User: The target is a DUF4494 family protein from Flectobacillus, possibly just one domain of it.

Target sequence: MATWFLGKISHPTLDEQNIQRINREVYLVDAVSFTDAEAQLIRKLQGDIPHLKVEGVSKIKLSEVFMEGNDGLFFKMRVLYISFNERTQKEVYTPHTMLINAENPGDAYVLLKQKLGALNDYKITDINQSPIVRILAYEDSEKLEKIA

Starting minibinder: GKIKLYENDDYLILYLYLEYYDEEAKKYYPIFLILFYNKNKEEPTYSVKIDEDGLDKGAEEEVYDLIQFGFKLINELAEEVKKKKKQ

Predicted structure:
Amino acid sequence: MATWFLGKISHPTLDEQNIQRINREVYLVDAVSFTDAEAQLIRKLQGDIPHLKVEGVSKIKLSEVFMEGNDGLFFKMRVLYISFNERTQKEVYTPHTMLINAENPGDAYVLLKQKLGALNDYKITDINQSPIVRILAYEDSEKLEKIA
Amino acid sequence: GKIKLYENDDYLILYLYLEYYDEEAKKYYPIFLILFYNKNKEEPTYSVKIDEDGLDKGAEEEVYDLIQFGFKLINELAEEVKKKKKQ
């Protein structure tokens, strides 16, 4: 099971008038620790992003990550699974947060429905565009990449 | 359905209300969506909140259609905001 981290980075860029601005981006990183996540951010991004600075690393709990490439936008989906407690005779709602990439929120909704299927009772209650610009996932985070 | 638009210095907020008629239950069910456009971003960002309470399974196409309608509408409004700022 992957452990997901949000990596916040900054780097300088020039605007249209050649004035320096600080650009801030968020990456989703599959890592085993905060230190590992920071190292992966630096190692994987430093060659493409001059003067990269890691501003922070935090954990994020994601029940599922559905990714077909890194194209489009990433959406954080709130899913409530619905079950029935026979003892209390009440429905029980269990929240999950899932991530999926899509071109727009409607496509995210449909695609997530397709991924989750119809076997369980659930509701999608929120579709929030995430600031994540890229996932540093399986092939970027194969363990033992400390070699070099 | 009903459409309400709110705007402040930072956001456009679009409220969409539609009634879905379930022919099997012979009942109307409300569908609410709220879409946000952050005016301070170079690219728009979107958030959708869906209230499906009371809906039978099978209203998914109606929810999709409403989300897509709202998405198209908020994008059109965002383009008008951009045009005004450049004038």
């Amino acid at each position: 099971m992957a452990t997901w981290f949000l990596g916040k980075i900054s780097h300088p860029t020039l605007d249209e008038q050649n004035i320096q601005r600080i650009n801030r981006e968020v990456y989703l990183v599959d890592a085993v620790s905060f230190t590992d996540a920071e190292a992966q951010l630096i190692r994987k991004l430093q060659g493409d992003i001059p003067h990269l600075k890691v501003e922070g690393v935090s954990k994020i709990k994601l029940s599922e990550v559905f990714m077909e490439g890194n194209d489009g936008l990433f959406f954080k989906m709130r899913v409530l699974y619905i079950s029935f407690n026979e003892r209390t005779q009440k429905e029980v709602y269990t929240p999950h947060t899932m991530l999926i990439n899509a071109e727009n929120p409607g496509d995210a909704y449909v695609l997530l429905k397709q991924k989750l299927g119809a076997l369980n009772d659930y509701k999608i209650t929120d579709i929030n565009q995430s600031p994540i610009v890229r996932i540093l996932a399986y092939e970027d985070s194969e363990k033992l990449e400390k070699i070099a | 359905g009903k459409i309400k638009l709110y705007e402040n210095d930072d956001y456009l907020i679009l409220y969409l209300y539609l009634e879905y008629y379930d022919e099997e239950a012979k009942k109307y069910y409300p569908i609410f969506l709220i879409l946000f456009y952050n005016k301070n971003k170079e690219e728009p960002t979107y958030s959708v909140k869906i209230d499906e309470d009371g809906l039978d399974k099978g209203a998914e196409e109606e929810v999709y259609d409403l989300i897509q309608f709202g998405f198209k509408l908020i994008n059109e409004l965002a383009e008008e905001v951009k045009k005004k700022k450049k004038q």

Model: Every structure and binding effect discussed here is computed rather than measured.

User: How does Leu55Ser/Glu60Val in the binder change affinity for the target?

Model: It probably raises it, making this mutant the best design so far. Binder loop residue Leu55 has no steady contact, whereas Ser55 hydrogen-bonds to target Lys113. On the binder's helix, Val60 gives up glutamate's salt bridge to that lysine but still rests against it. The new hydrogen bond may outweigh the lost charge pair, though neither mutation is tested alone.

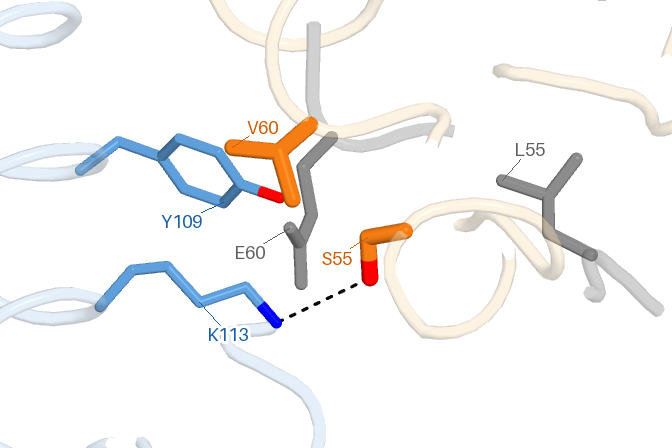
Glu60Val and Leu55Ser near target Tyr109 and Lys113, with old side chains gray, new ones orange and target residues blue. These views use one predicted model apiece and draw its polar contacts as dashes; the text goes by what most predictions agree on, which may be fewer bonds.

User: Pick the word for binding with Glu43Lys/Pro44His/Val60Leu/Tyr64Phe added: stronger or weaker?

Model: Weaker, by prediction, so the set is dropped. Binder position 43 stays off the interface, His44 settles against target Gln129 and Pro131, and Leu60 adds contact with target Tyr109. Phe64 keeps the packing on target Gly106 and Val110 but lacks the hydroxyl that bonded to Asp107. That loss may contribute, as may replacing a rigid loop proline.

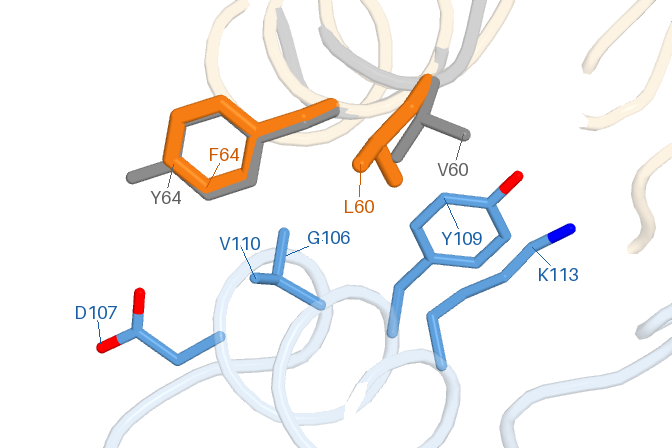
Tyr64Phe and Val60Leu near target Gly106, Asp107, Tyr109, Val110 and Lys113.

User: Would Ser55Leu/Val60Glu/Gln68Asn/Gly70Ala strengthen the binder's grip?

Model: No, the predicted grip is far weaker, and the mutant is set aside. Leu55 loses the hydrogen bond to target Lys113, which Glu60 only grazes. Binder Gln68 hydrogen-bonded to target Asn104 and the Gly106 backbone, but the shorter asparagine hardly reaches either. Ala70 makes no steady contact, and binder Ile50 slips off target Ile127.

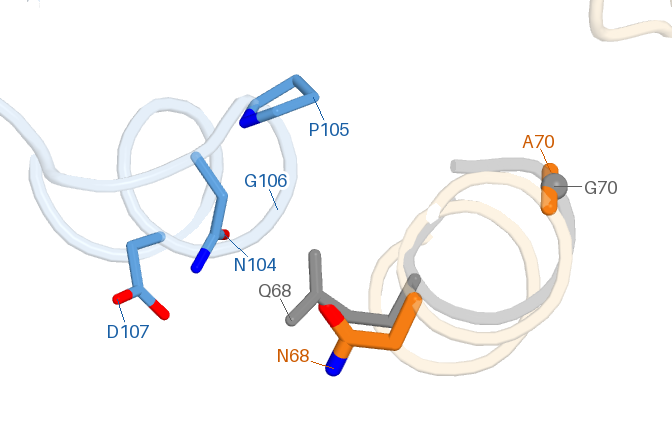
Gln68Asn and Gly70Ala with target Asn104, Pro105, Gly106 and Asp107.

User: Does Lys57Glu/Gln68Met improve recognition of the target?

Model: No, predicted recognition is about the same, so neither mutation is kept. Binder loop position 57 has no steady contact with either charge. Met68 trades glutamine's hydrogen bonds for packing against target Asn104 and Gly106, suggesting that a long, flexible nonpolar side chain can stand in here.

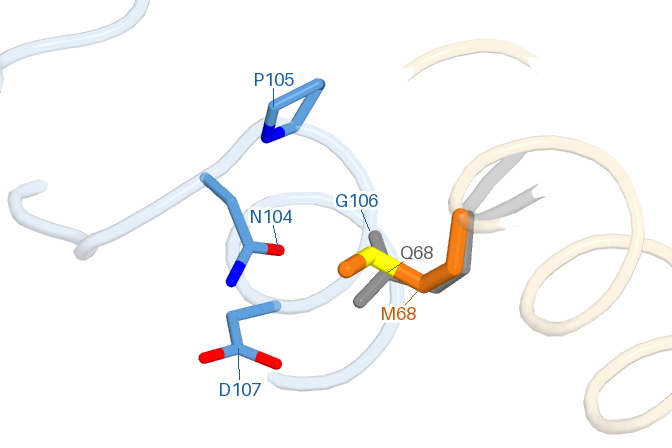
Gln68Met beside target Asn104, Pro105, Gly106 and Asp107.

User: Suppose Thr45His/Gln68Phe were present. Would this be a poorer binder?

Model: Yes, it is predicted to be poorer and is not kept. His45, like threonine, only brushes target Gln129. Phe68 loses all of glutamine's contacts, perhaps because a rigid ring fits badly at the start of the target's helix. Binder Tyr64 also loses its bond to target Asp107, and binder Asp56 comes near the like-charged target Asp121.

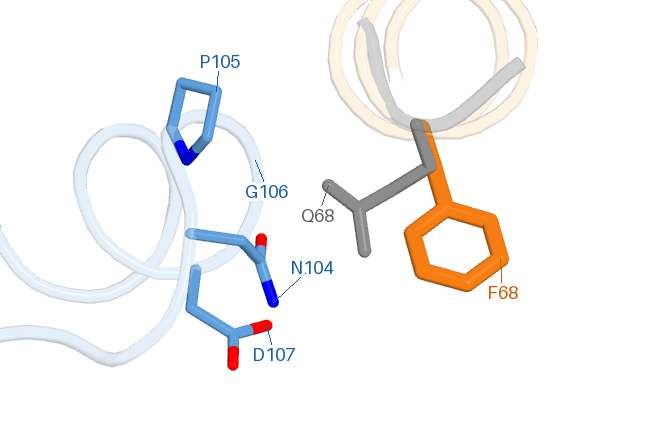
Gln68Phe beside target Asn104, Pro105, Gly106 and Asp107.

User: How does Gln68Met/Phe71Ile change affinity?

Model: It probably raises it, and this becomes the best design so far. Met68 lies against target Asn104 without glutamine's hydrogen bonds. Phe71 covered target Asn104 and Pro105, while the smaller Ile71 touches only the proline. Binder Tyr46 now reaches that proline too, although binder Tyr64 loses its bond to target Asp107. Since Met68 looked neutral alongside Lys57Glu, Ile71 may be what helps, possibly by making room for Tyr46.

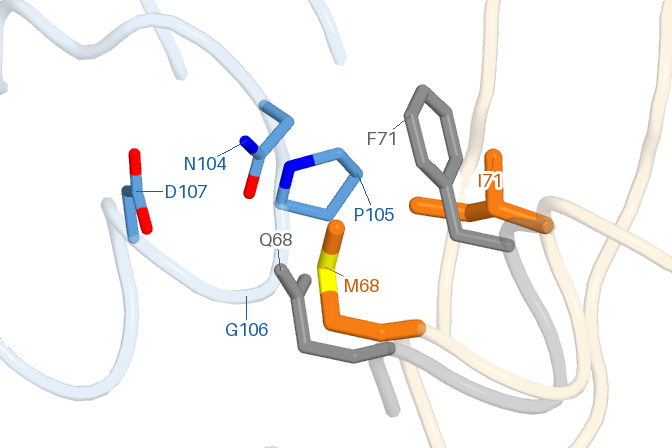
Gln68Met and Phe71Ile beside target Asn104, Pro105, Gly106 and Asp107.

User: Is binding stronger or weaker with Tyr46Glu/Lys49Asn/Ile67Val/Met68Val?

Model: Far weaker in the prediction, which finds no reliable placement on the target, so the set is discarded. It removes the binder's Tyr46 ring from target Pro105 and the Lys49 salt bridge to target Asp126. It also shortens Ile67, which lay across target Pro105, Gly106 and Tyr109, and Met68, which met Asn104. Any of these could matter.

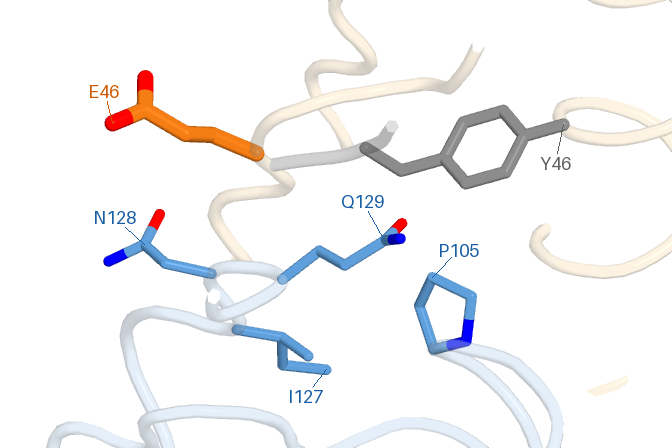
Tyr46Glu, overlaid on the earlier design's pose, near target Pro105, Ile127, Asn128 and Gln129.

User: Would Ile50Arg/Ser55Ala/Val60Leu/Val63Ala tighten the grip?

Model: No, the modelled grip is much weaker, with no dependable bound arrangement, and the mutant is dropped. Binder Ile50 sat against target Tyr109, Thr125 and Ile127, a largely nonpolar spot likely to suit arginine poorly. Binder Val60 and Val63 also touched that tyrosine, so its surroundings change on several sides. Ser55 had already lost its steady contact.

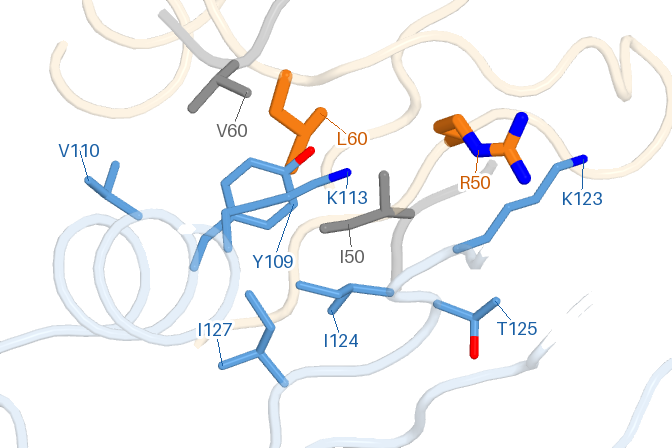
Val60Leu and Ile50Arg, overlaid on the earlier pose, near target Tyr109, Lys113, Thr125 and Ile127.

User: Does Ser47Ile/Glu52His/Val63Ala/Met68His confer better recognition?

Model: No, predicted recognition falls sharply and the binder's position becomes uncertain, so nothing carries forward. Binder Ser47 hydrogen-bonded to target Asn128, which an isoleucine side chain cannot do. Glu52 bonded to target Tyr109, Val63 leaned on that ring, and Met68 touched target Asn104. With all four replaced, the cause cannot be singled out.

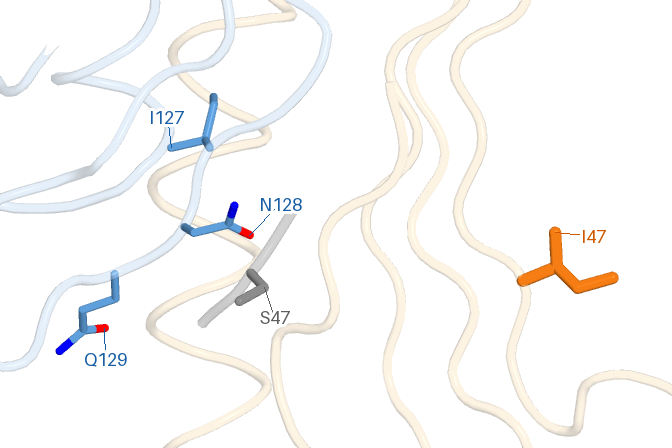
Ser47Ile, overlaid on the earlier pose, near target Ile127, Asn128 and Gln129.

User: Suppose the binder carried Pro44Val/Val48Ser/Ile50Leu/Tyr64His. Would it bind more poorly?

Model: Yes, much more poorly by prediction, and it is set aside. Ser48 keeps the backbone pairing with target Ile127 and adds a hydrogen bond there, but loses valine's packing on target Pro105. Leu50 shifts from target Ile127 toward Ile124. Val44 and His64 make much the same contacts as before. Poorer nonpolar packing beside the paired strands is a plausible cause.

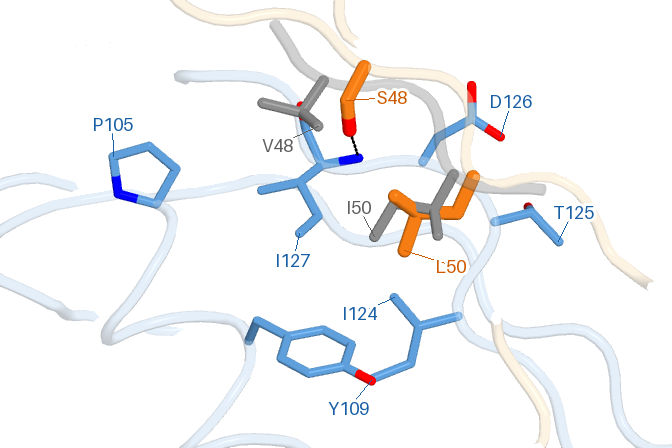
Ile50Leu and Val48Ser near target Pro105, Tyr109, Ile124, Thr125 and Ile127.

User: What does Pro44Leu/Ile50Tyr do to affinity?

Model: It probably lowers it greatly, so the pair is not kept. Leu44, like proline, only skims target Gln129. Tyr50 retains the backbone bond to target Thr125 and contact with Tyr109, but no longer packs against Thr125 or Ile127. Binder Val60 also loses target Lys113, and binder Ile67 loses target Tyr109, suggesting that the bulky ring displaces the binder's helix.

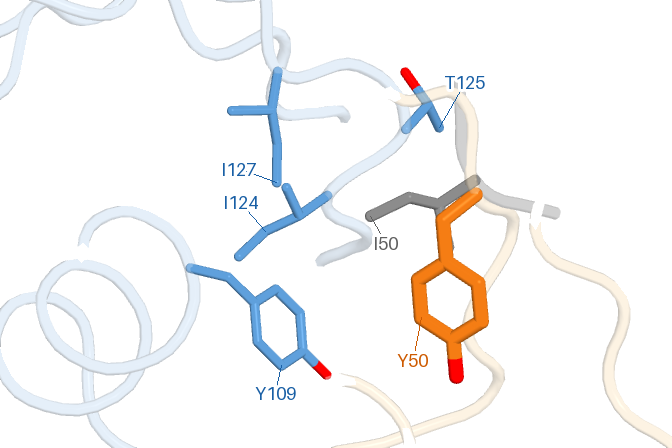
Ile50Tyr near target Tyr109, Ile124, Thr125 and Ile127.

User: Stronger or weaker with Leu33Ile/Glu52Gly/Asp56Ser/Val60Glu?

Model: Stronger, as predicted, making it the best design so far. Binder position 33 stays off the interface, and Gly52 gives up a hydrogen bond to target Tyr109. Asp56 grazed target Lys113 and Tyr122, while Ser56 grazes Lys123. Glu60 lies against target Tyr109 and Lys113 as valine did, without a salt bridge. These contacts do not explain the gain, though the loop's shape or charge might.

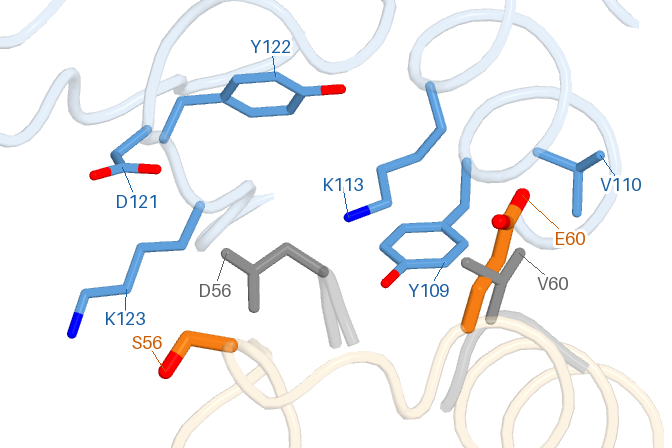
Val60Glu and Asp56Ser near target Tyr109, Lys113, Asp121, Tyr122 and Lys123.

User: Would Lys49Asp/Ser55Tyr strengthen the hold on the target?

Model: No, it is expected to weaken it, and both mutations are dropped. Binder Lys49 formed a salt bridge with target Asp126, and Asp49 puts two negative charges together instead. Ser55 only brushed target Tyr109, whereas Tyr55 rests on Lys123. The repulsion is the likelier cause, though it is not isolated.

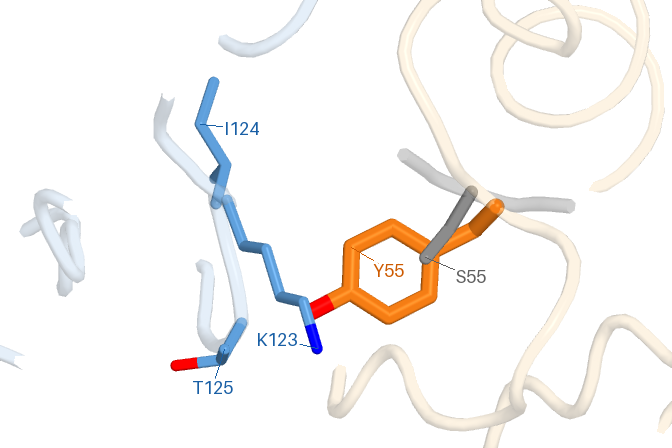
Ser55Tyr near target Lys123, Ile124 and Thr125.

User: Does Glu43Lys/Gly52Ser/Asp53Glu/Ala78Val improve recognition?

Model: No, predicted recognition worsens, so the best design so far stands. None of the four original binder residues had a steady contact. Ser52 gains a hydrogen bond to target Lys123 involving the backbone, and Glu53 lightly touches that lysine, while Lys43 and Val78 stay clear. The contacts leave the decline unexplained.

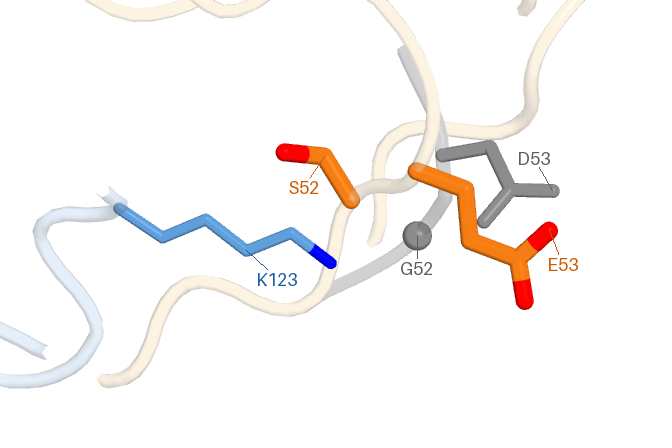
Gly52Ser and Asp53Glu beside target Lys123.

User: Suppose Ser47Phe/Lys49Asn/Ile50Ser/Ile67Tyr were present. Would the binder be poorer?

Model: Yes, far poorer by prediction, with no trustworthy complex, and it is discarded. The binder's strand loses the side chains that bonded to target Asn128, paired with Asp126, and packed against Tyr109 and Ile127. On the binder's helix, tyrosine may be too bulky for Ile67's place against target Pro105, Gly106 and Tyr109.

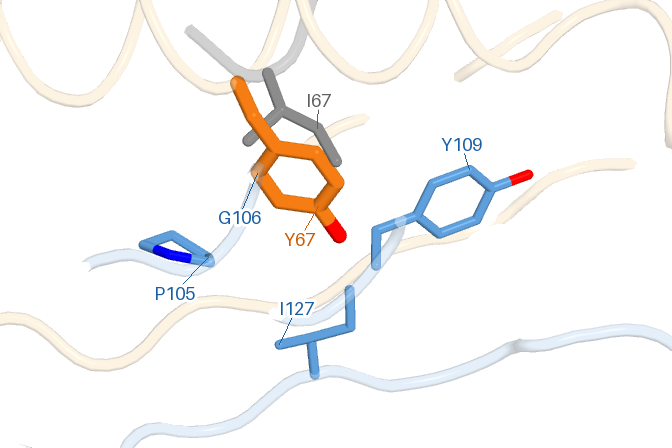
Ile67Tyr near target Pro105, Gly106, Tyr109 and Ile127.

User: How does Tyr46Arg/Val48Ala/Ile67Leu/Ile71Arg affect affinity?

Model: It probably lowers it steeply, and no convincing binding mode emerges, so the set is dropped. All four original binder residues touched target Pro105. Two become charged, one shrinks and one changes its branching, which likely dismantles the nonpolar cradle around the proline ring.

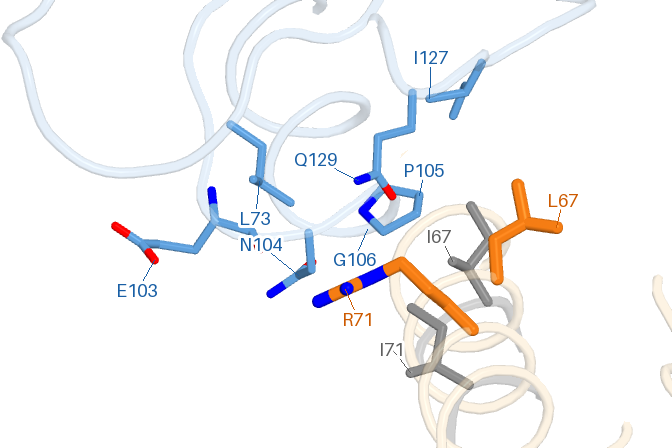
Ile67Leu and Ile71Arg, overlaid on the earlier pose, near target Asn104, Pro105, Gly106 and Ile127.

User: Is binding stronger or weaker with Tyr20Trp/Leu77Phe?

Model: Neither; predicted binding is about equal, and the pair is not kept. These binder positions, one in a strand and one in the helix, have no steady target contact before or after. Binder Ser47 picks up packing against target Asn128, without evident benefit.

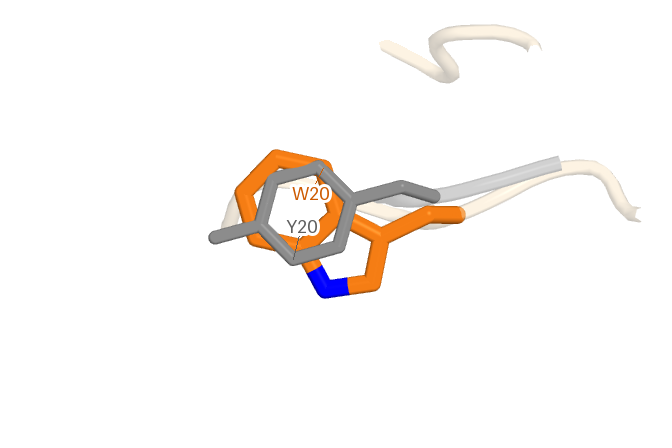
Tyr20Trp, with no target residue close enough to draw.

User: Would Val48Phe/Ile50Phe/Ser56Asp/Glu60Leu strengthen the grip?

Model: No, the predicted grip is far weaker, and the mutant is set aside despite its added contacts. Phe48 adds packing on target Ile127, Phe50 on Thr125 and Leu60 on Val110, while Asp56 forms a salt bridge with target Lys123. Binder Tyr64 gains packing on target Asp107, but binder Tyr46 loses one hydrogen bond to target Gln129. The two rings may crowd the strand pairing.

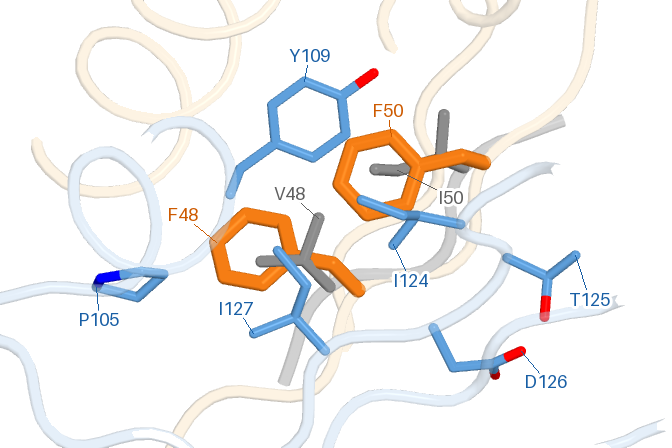
Ile50Phe and Val48Phe near target Pro105, Tyr109, Thr125 and Ile127.

User: Which design is best overall, and what does this target want?

Model: The best carries Leu33Ile/Glu52Gly/Leu55Ser/Asp56Ser/Gln68Met/Phe71Ile, with position 60 back at glutamate. It is predicted to bind far better than the starting design, with a confidently modelled interface.

Final sequence: GKIKLYENDDYLILYLYLEYYDEEAKKYYPIFIILFYNKNKEEPTYSVKIDGDGSSKGAEEEVYDLIMFGIKLINELAEEVKKKKKQ

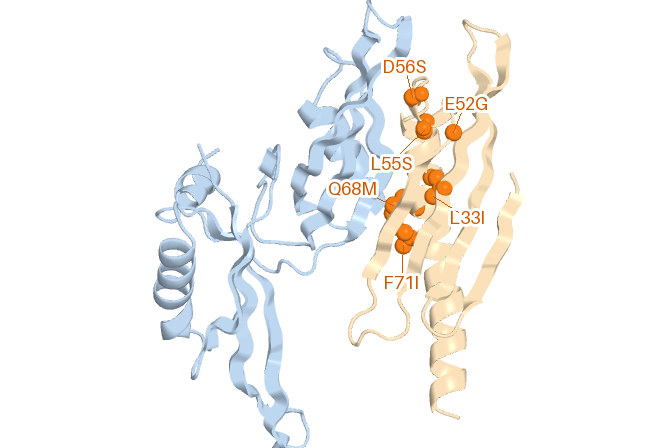
The final complex, with the target pale blue, the binder pale orange and side chains that differ from the start as orange spheres.

The predictions favor a binder strand whose backbone pairs with the target's, through Tyr46, Val48 and Ile50 opposite target Gln129, Ile127 and Thr125. Between those positions, they favor a small hydrogen-bonding residue at 47 for target Asn128 and a positive charge at 49 for target Asp126.

They also favor close nonpolar packing against the target's helix. Binder Tyr46, Val48, Ile67 and Ile71 surround target Pro105, while binder Ile50, Glu60, Val63 and Ile67 meet target Tyr109. Binder Tyr64 covers target Gly106 and Val110 and bonds to Asp107. Position 68 accepts a long, flexible methionine or glutamine beside target Asn104, and position 60 accepts glutamate or valine.

The predictions disfavor aromatic or polar replacements at binder positions 48 and 50, charges around target Pro105, an acid facing target Asp126, and short or ring-shaped side chains at binder position 68. These preferences are inferred from combined mutations, and they suggest that fit matters more than extra contacts.